# Substitutions in a minibinder for an AsnC family regulator

The target is an AsnC family transcriptional regulator from Halobacteria.

Target sequence: MTYENLDAKLVNSLLSNGRASLRSLGDDLDVSVTTVSNHLRDLEDEGVIRGYTPIVDYDKLGYDVTAVLQLKVEGSALPDVTEKLRQEKQMVSVYEVTGDYDVIAIGKFTDTDGMNEQIKSILTDATSASRTPASSSTRSPKTSSSTSISTRSSRRRARDGASVLSFSY

Starting binder: EPRRRARLDLDLGRDDDGEAEPEVELKVIIFRRDADRLDRVAASLVRSMIRFPGLRRLVLDLSEDPAVFPLRLRRRAQ

This is the structural model for those sequences.
């Protein structure tokens, strides 16, 4: 058995049980505890193992709001937005993707206020928004009422008037 | 009626033709079992986001059935 094969086996074992002891890993792989310890340290120092995280049932912790965020951002902002998302404790998964969007992230929240604040923070980073609206702090957003199950949407020059939304089921 | 969904697709672009501004499009898909609160969630999010500078488009997709959303998004994009 070569040490290069050992590293792959160590990672696979830890993917199955992130709480495996050094002794159990050594026993499973037929190597000394010292060998396991040295190889794990090297994997961590090289960034192959970037950290350890539990797999969590968030509903049981009271995080009963799940949001999937899909963002399309300017390419120069993409690395910063992605890193910001990965640093957020409420973001449990972050992916760079291709297609209509550039980033997909999954967040778990206790309530919508926390979700809204997190989304605002992400949008701030995504727009590189040191810029405030220039001549006035108000925009006239384009708004359409909630529509049917049909996914048709229309572009309109909107007025500020989206005070109440209704949903059809 | 497990397939009920509500969707809102807002084009928040301005008529400031010719100016380059940072733009982001955001889609939010929200899963929650308590249907009684979905419209309040949507209204709260829209009120918070509709005036956000640089937000070009907001798509809000509300689902009462988490099984409708696939969990295939756990891998990095390639």
């Amino acid at each position: 058995m070569t040490y290069e094969n050992l590293d792959a086996k160590l990672v696979n074992s830890l993917l199955s049980n992130g709480r495996a002891s050094l002794r159990s890993l050594g026993d499973d792989l037929d190597v000394s505890v010292t060998t396991v310890s040295n190889h794990l340290r090297d994997l961590e120092d090289e960034g192959v193992i970037r950290g350890y995280t539990p797999i969590v049932d968030y509903d049981k912790l009271g995080y009963d709001v799940t949001a999937v965020l899909q963002l399309k951002v300017e390419g120069s902002a993409l690395p910063d937005v992605t890193e910001k998302l990965r640093q957020e404790k409420q973001m449990v998964s972050v992916y760079e993707v291709t297609g209509d969007y550039d980033v997909i992230a999954i967040g778990k929240f206790t309530d919508t206020d926390g979700m809204n604040e997190q989304i605002k923070s992400i949008l701030t980073d995504a727009t590189s928004a040191s810029r405030t609206p220039a001549s006035s702090s108000t925009r006239s957003p384009k708004t359409s009422s909630s529509t049917s199950i049909s996914t048709r949407s229309s572009r309109r020059r909107a007025r500020d008037g989206a005070s109440v939304l209704s949903f059809s089921y | 009626e497990p397939r009920r969904r509500a969707r809102l697709d807002l084009d928040l672009g301005r008529d400031d033709d010719g100016e380059a501004e940072p733009e982001v499009e955001l889609k939010v898909i929200i899963f929650r079992r308590d249907a009684d609160r979905l419209d309040r969630v949507a209204a709260s999010l829209v009120r918070s986001m509709i005036r956000f500078p640089g937000l070009r488009r907001l798509v809000l997709d509300l689902s009462e059935d988490p099984a409708v959303f696939p969990l295939r998004l756990r891998r990095r994009a390639q």

Every structure and binding effect here is computed rather than measured.

## Step 1: Gly13 and Val24

The binder gets methionine in place of Gly13, a loop residue with no steady target contact, and histidine in place of Val24, which rests against the target's Val73, Leu123, Ala126 and Thr127 from the binder's second strand.

With these substitutions, engagement with the target is predicted to be impaired. No reliable bound structure emerges, perhaps because histidine is too bulky and polar for that largely greasy patch. The starting design remains the current lead.

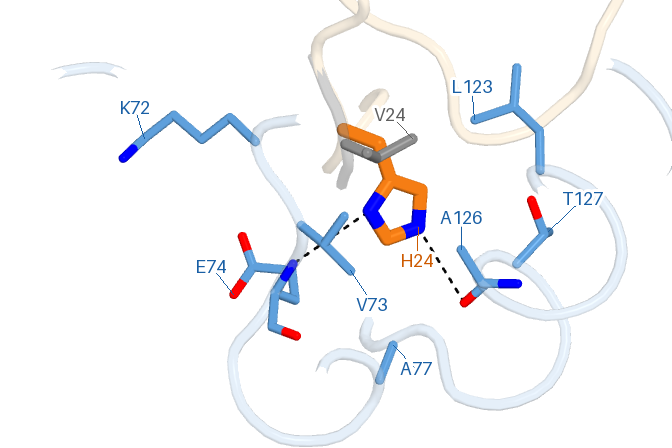
Histidine (orange) in place of binder Val24 (gray), with target residues including Val73, Leu123 and Thr127 in blue. These views use one predicted model apiece and draw its polar contacts as dashes; the text goes by what most predictions agree on, which may be fewer bonds.

## Step 2: Arg7 and Ser48

Histidine goes in place of Arg7, on the first strand and without steady target contact, and aspartate in place of Ser48, on the first helix, which grazes the target's Asn116 and Lys120.

The binder ends up binding better in the prediction and becomes the current lead. It shifts position, and Asp48 hydrogen-bonds to Asn116 and forms a salt bridge with Lys120. His7 finds no partner, so the charge pairing is the likelier cause, though neither substitution is tested alone.

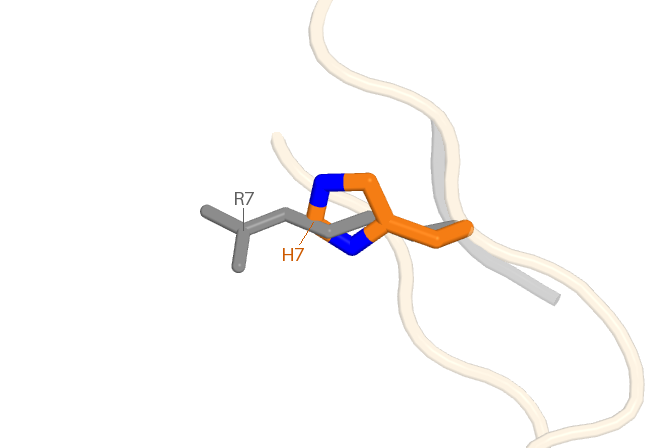
Histidine in place of binder Arg7, with no target residue near enough to show.

## Step 3: Met49 and Arg74

Next come aspartate in place of Met49, a helix residue lying against the target's Ile119 and Lys120, and serine in place of Arg74, a loop residue brushing the target's Ser166, Phe167 and Ser168.

In predicted binding, this is a long way backward from the current lead, with no dependable docking. Despite the nearby lysine, aspartate probably cannot replace methionine's hydrophobic contact with Ile119.

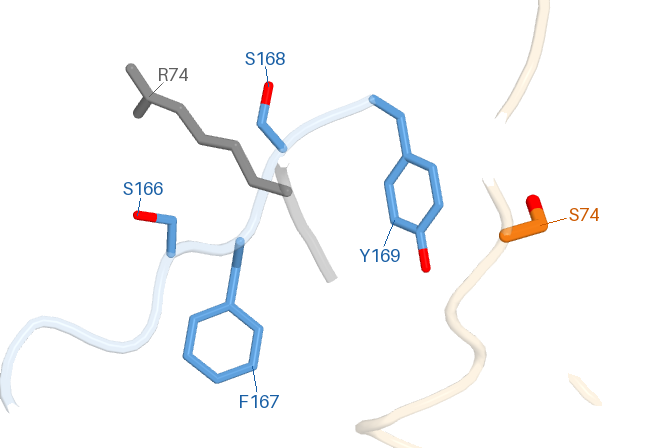
Serine in place of binder Arg74, beside target Ser166, Phe167 and Ser168.

## Step 4: Val24 and Val59

This step puts glutamate in place of Val24, now touching the target's Val73, Ala126 and Thr127, and leucine in place of Val59, which just reaches the target's Tyr101 from the third strand.

I'd call the pair a heavy loser for predicted binding. The binder cannot be placed with confidence. Both polar replacements for Val24 now accompany losses, suggesting that the site prefers a nonpolar side chain.

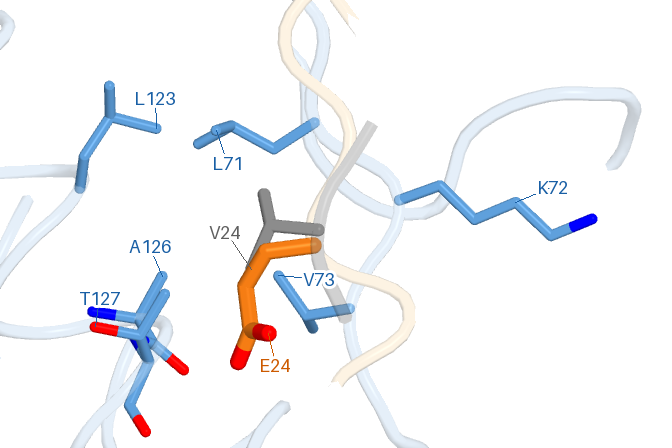
Glutamate in place of binder Val24, among target Val73, Leu123, Ala126 and Thr127.

## Step 5: Leu55 and Gln78

Glutamine goes in place of Leu55, a loop residue against the target's Leu123, and valine in place of the terminal Gln78, which skims the target's Tyr3.

If these are introduced, the computed verdict is severe impairment, and no convincing complex forms. Glutamine may cover the hydrophobic Leu123 poorly.

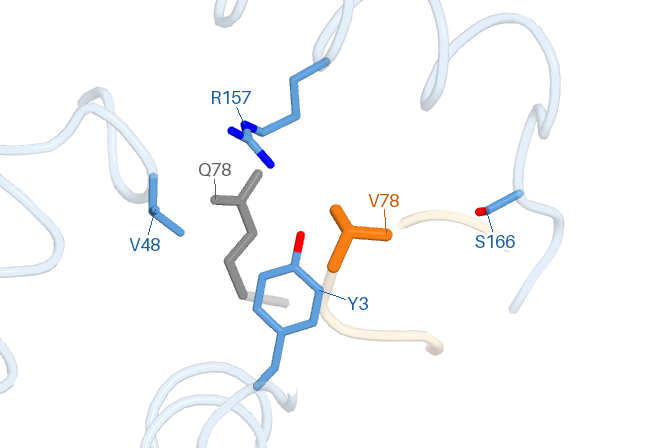
Valine in place of binder Gln78, with target Tyr3, Val48, Arg157 and Ser166.

## Step 6: Lys27 and Leu45

Here isoleucine stands in place of Lys27, which pairs its strand backbone with the target's Gln70 and leans on Gln70 and Tyr101. Alanine stands in place of Leu45, a helix residue lightly touching the target's Asn116 and Ile119.

If the binder takes on both, its engagement is expected to be greatly impaired. Its position becomes uncertain. Either shorter side chain could leave a gap, but their effects cannot be separated.

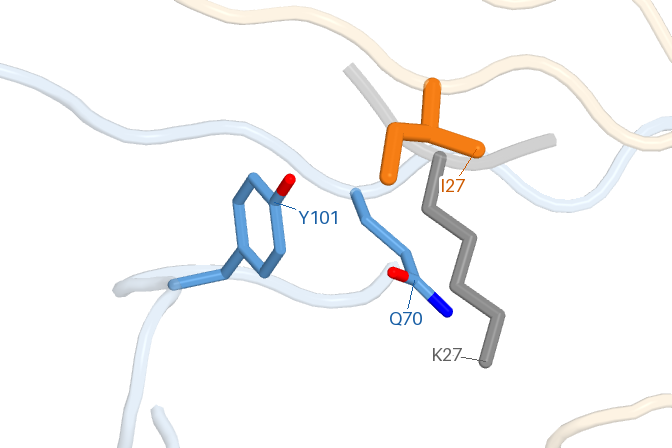
Isoleucine in place of binder Lys27, beside target Gln70 and Tyr101.

## Step 7: Phe52 and Leu71

Glycine goes in place of Phe52, a loop residue covering the target's Lys120, Leu123 and Thr124, and phenylalanine in place of Leu71, which meets the target's Phe167 from the second helix.

The modelled binder ends up binding far worse, without a trustworthy placement. Glycine removes a broad aromatic surface, while the new ring at position 71 may crowd its neighbors.

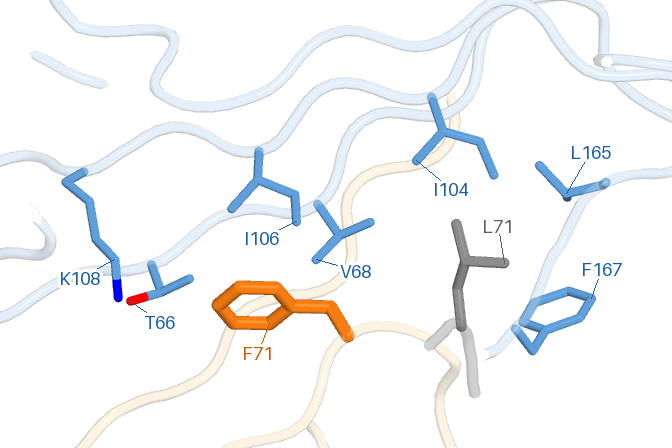
Phenylalanine in place of binder Leu71, with target Val68, Ile106, Leu165 and Phe167.

## Step 8: Leu26 and Arg74

The binder receives glutamate in place of Leu26, a strand residue nestled against the target's Leu71 and Leu123, and aspartate in place of Arg74, which brushes the target around Phe167.

For predicted binding, this is a major setback from the current lead, and no reliable complex appears. Burying a charge between leucines is a plausible cause, although losing Arg74 could matter, as in step 3.

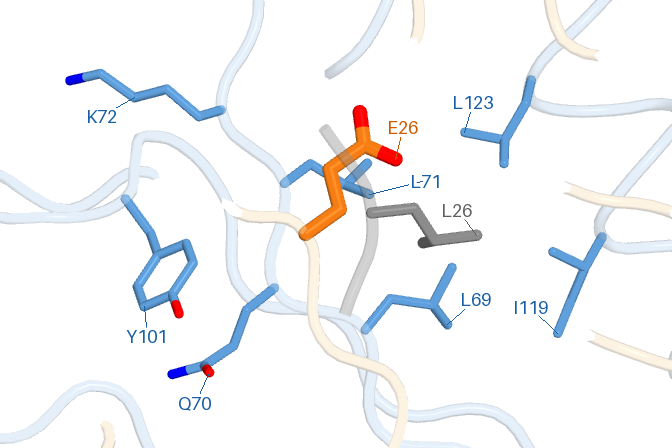
Glutamate in place of binder Leu26, among target Leu69, Leu71, Ile119 and Leu123.

## Step 9: Leu45 and Arg72

Lysine goes in place of Leu45, in light contact with the target's Asn116 and Ile119, and glutamine in place of Arg72, a second-helix residue grazing the target's Phe167.

I'd call this a big loser for computed binding. Docking is again unreliable. Together with step 6, it hints that position 45 needs hydrophobic bulk.

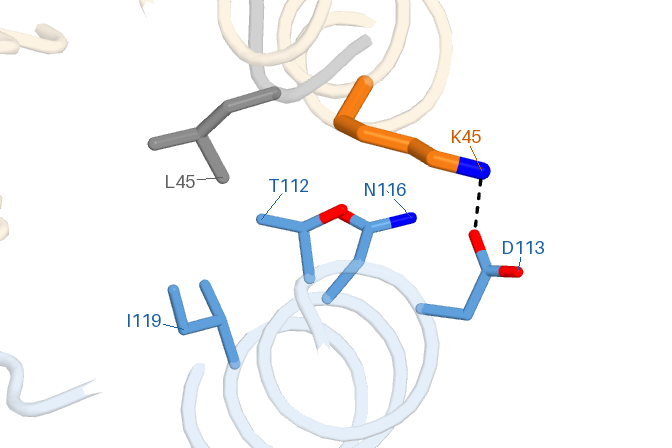
Lysine in place of binder Leu45, near target Thr112, Asn116 and Ile119.

## Step 10: Glu21 and Gln78

Now asparagine sits in place of Glu21 and tyrosine in place of Gln78. These loop residues only skim the target's Glu74 and Tyr3, respectively.

With both introduced, the predicted verdict is essentially no change, and the current lead stays. The binder shifts, Asn21 has no steady partner, and Tyr78 grazes target Ala8. Binder Ala77 gains contact with target Val11 while binder Ile29 loses its packing against target Val68, possibly an even trade.

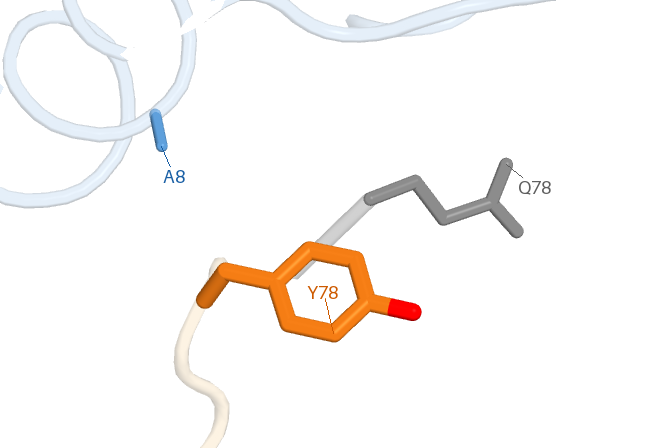
Tyrosine in place of binder Gln78, near target Ala8.

## Step 11: Glu25 and Lys27

Methionine goes in place of Glu25 and asparagine in place of Lys27. The old residues pair their backbones with the target's Lys72 and Gln70, respectively, and Lys27 also touches target Tyr101.

With this pair, the binder's engagement is predicted to be impaired. Both backbone pairings survive a shift, Asn27 adds a hydrogen bond to Gln70, and binder Leu8 reaches target Leu165. These contacts don't explain the loss, though removing a negative charge beside Lys72 may contribute.

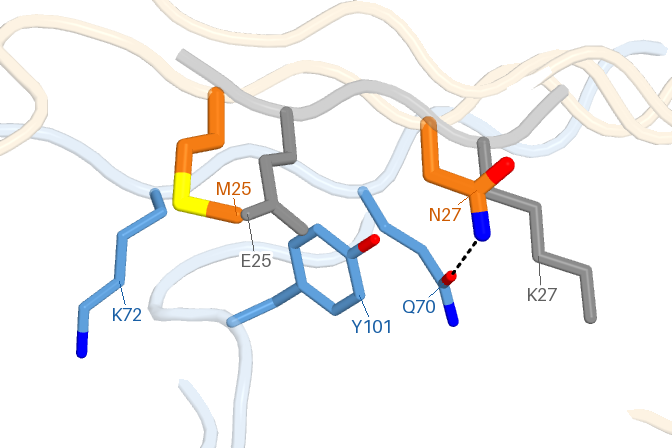
Methionine and asparagine in place of binder Glu25 and Lys27, with target Gln70, Lys72 and Tyr101.

## Step 12: Glu23 and Val41

Phenylalanine goes in place of Glu23, a loop residue brushing the target's Lys72, Val73 and Glu74, and alanine in place of Val41, a helix residue against the target's Thr112.

The binder ends up with better predicted binding and becomes the current lead. Phe23 lies against Glu74, and Ala41 still touches Thr112. As the binder shifts, its Arg32 gains a salt bridge to target Asp64, and its Leu45 and Met49 settle against target Ile119 and Leu123. Relieving repulsion near Glu74 may help, as may a smaller side chain under the helix.

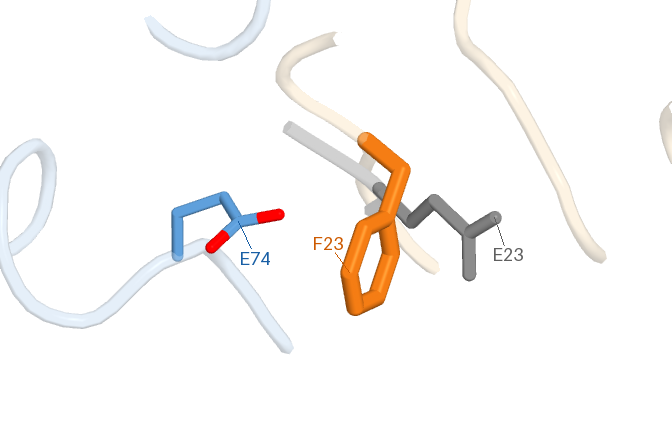
Phenylalanine in place of binder Glu23, beside target Glu74.

## Step 13: Glu64 and Arg72

This step tries aspartate in place of the loop residue Glu64 and serine in place of Arg72. Neither steadily touches the target in the current lead.

In computed binding, this is an improvement, and both substitutions carry forward. The new residues make no steady contact either, so the effect looks indirect. The binder shifts, bringing its Val46, Asp48 and Leu62 against the target's Leu165, Lys120 and Phe167, respectively.

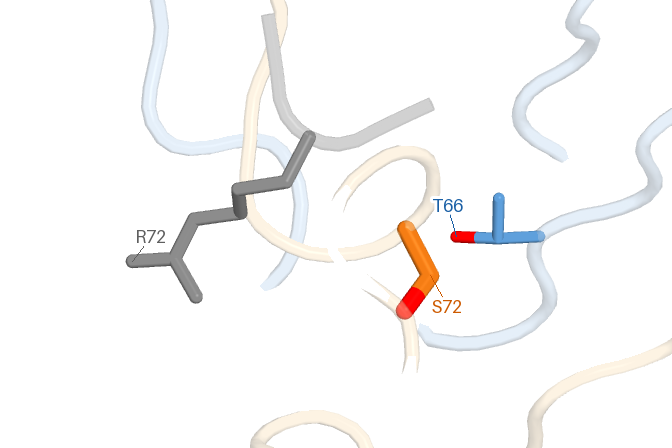
Serine in place of binder Arg72, with target Thr66.

## Step 14: Lys27 and Asp65

Asparagine again goes in place of Lys27, the partner of the target's Gln70 and Tyr101, now with glutamate in place of Asp65, a loop residue without steady target contact.

I'd call this a loser for predicted binding. Asn27 adds a hydrogen bond to Gln70 but no longer nestles against it, and Glu65 finds no partner. The shifted binder loses contacts from its Ala6 to target Phe167, and from its Leu8 and Val46 to target Leu165. Asn27 features in two losses, so lysine's long side chain probably fits better.

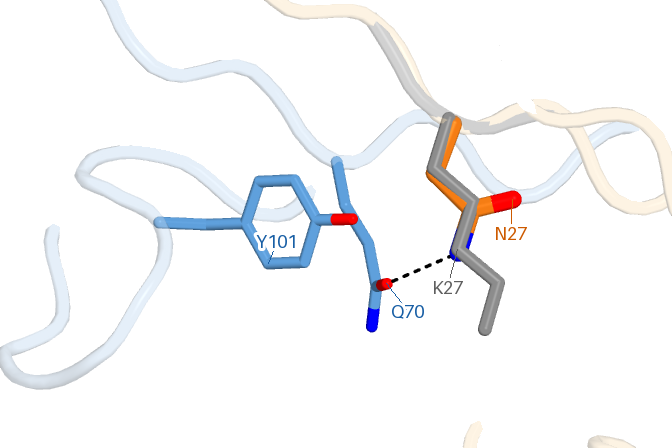
Asparagine in place of binder Lys27, beside target Gln70 and Tyr101.

## Step 15: Arg32

The single substitution is isoleucine in place of Arg32, a second-strand residue that forms a salt bridge with the target's Asp64 and touches Val65 and Thr112.

If it is introduced, the computed verdict is improvement, making this the current lead. Ile32 keeps the Val65 contact, and after a shift binder Arg37 takes over the Asp64 bridge. Binder Phe69 meets target Thr66, while binder Leu45 and Met49 lose their packing with target Asn116 and Lys120. Isoleucine favors strands and plausibly suits the nonpolar Val65.

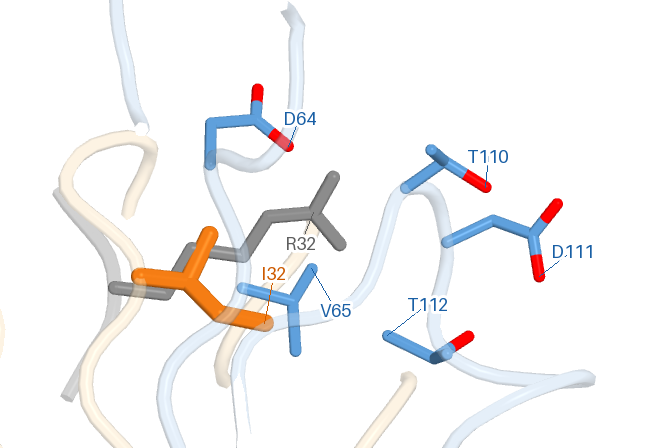
Isoleucine in place of binder Arg32, near target Asp64, Val65 and Thr112.

## What this target wants

The best design combines steps 2, 12, 13 and 15 and is predicted to bind far better than the start, through a confidently modelled interface.

Final binder: EPRRRAHLDLDLGRDDDGEAEPFVELKVIIFIRDADRLDRAAASLVRDMIRFPGLRRLVLDLSDDPAVFPLSLRRRAQ

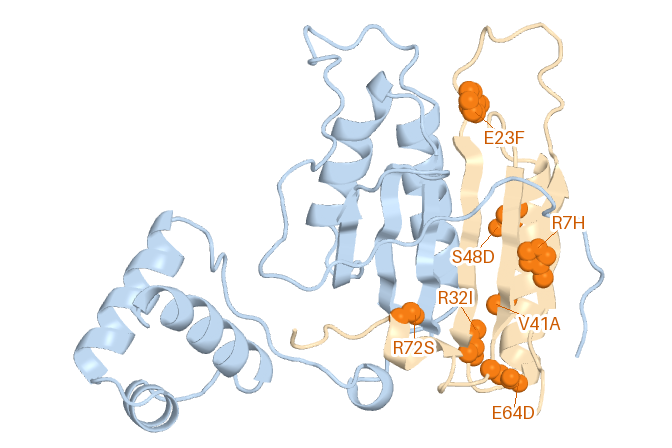
The final complex, with the target pale blue, the binder pale orange and the substituted side chains as orange spheres.

The predictions favor a binder strand whose Glu25, Lys27, Ile29 and Phe31 pair backbones with the target's Lys72, Gln70, Val68 and Thr66. They also favor nonpolar side chains at binder positions 24, 26, 45, 49 and 52, covering the target helix around Ile119 and Leu123. Binder Ala6, Leu8, Ala42 and Leu62 gather around target Phe167.

At the edges, the favored binder has aspartate at 48 facing target Lys120, phenylalanine at 23 beside target Glu74, alanine at 41 and isoleucine at 32, with Arg37 pairing with target Asp64. Only Ile32 is tested alone, so the other preferences are inferences.

The predictions argue against putting polar or charged residues into the hydrophobic patch, stripping bulk from binder Leu45 or Phe52, or trading binder Lys27 for a shorter residue, even one that adds a hydrogen bond.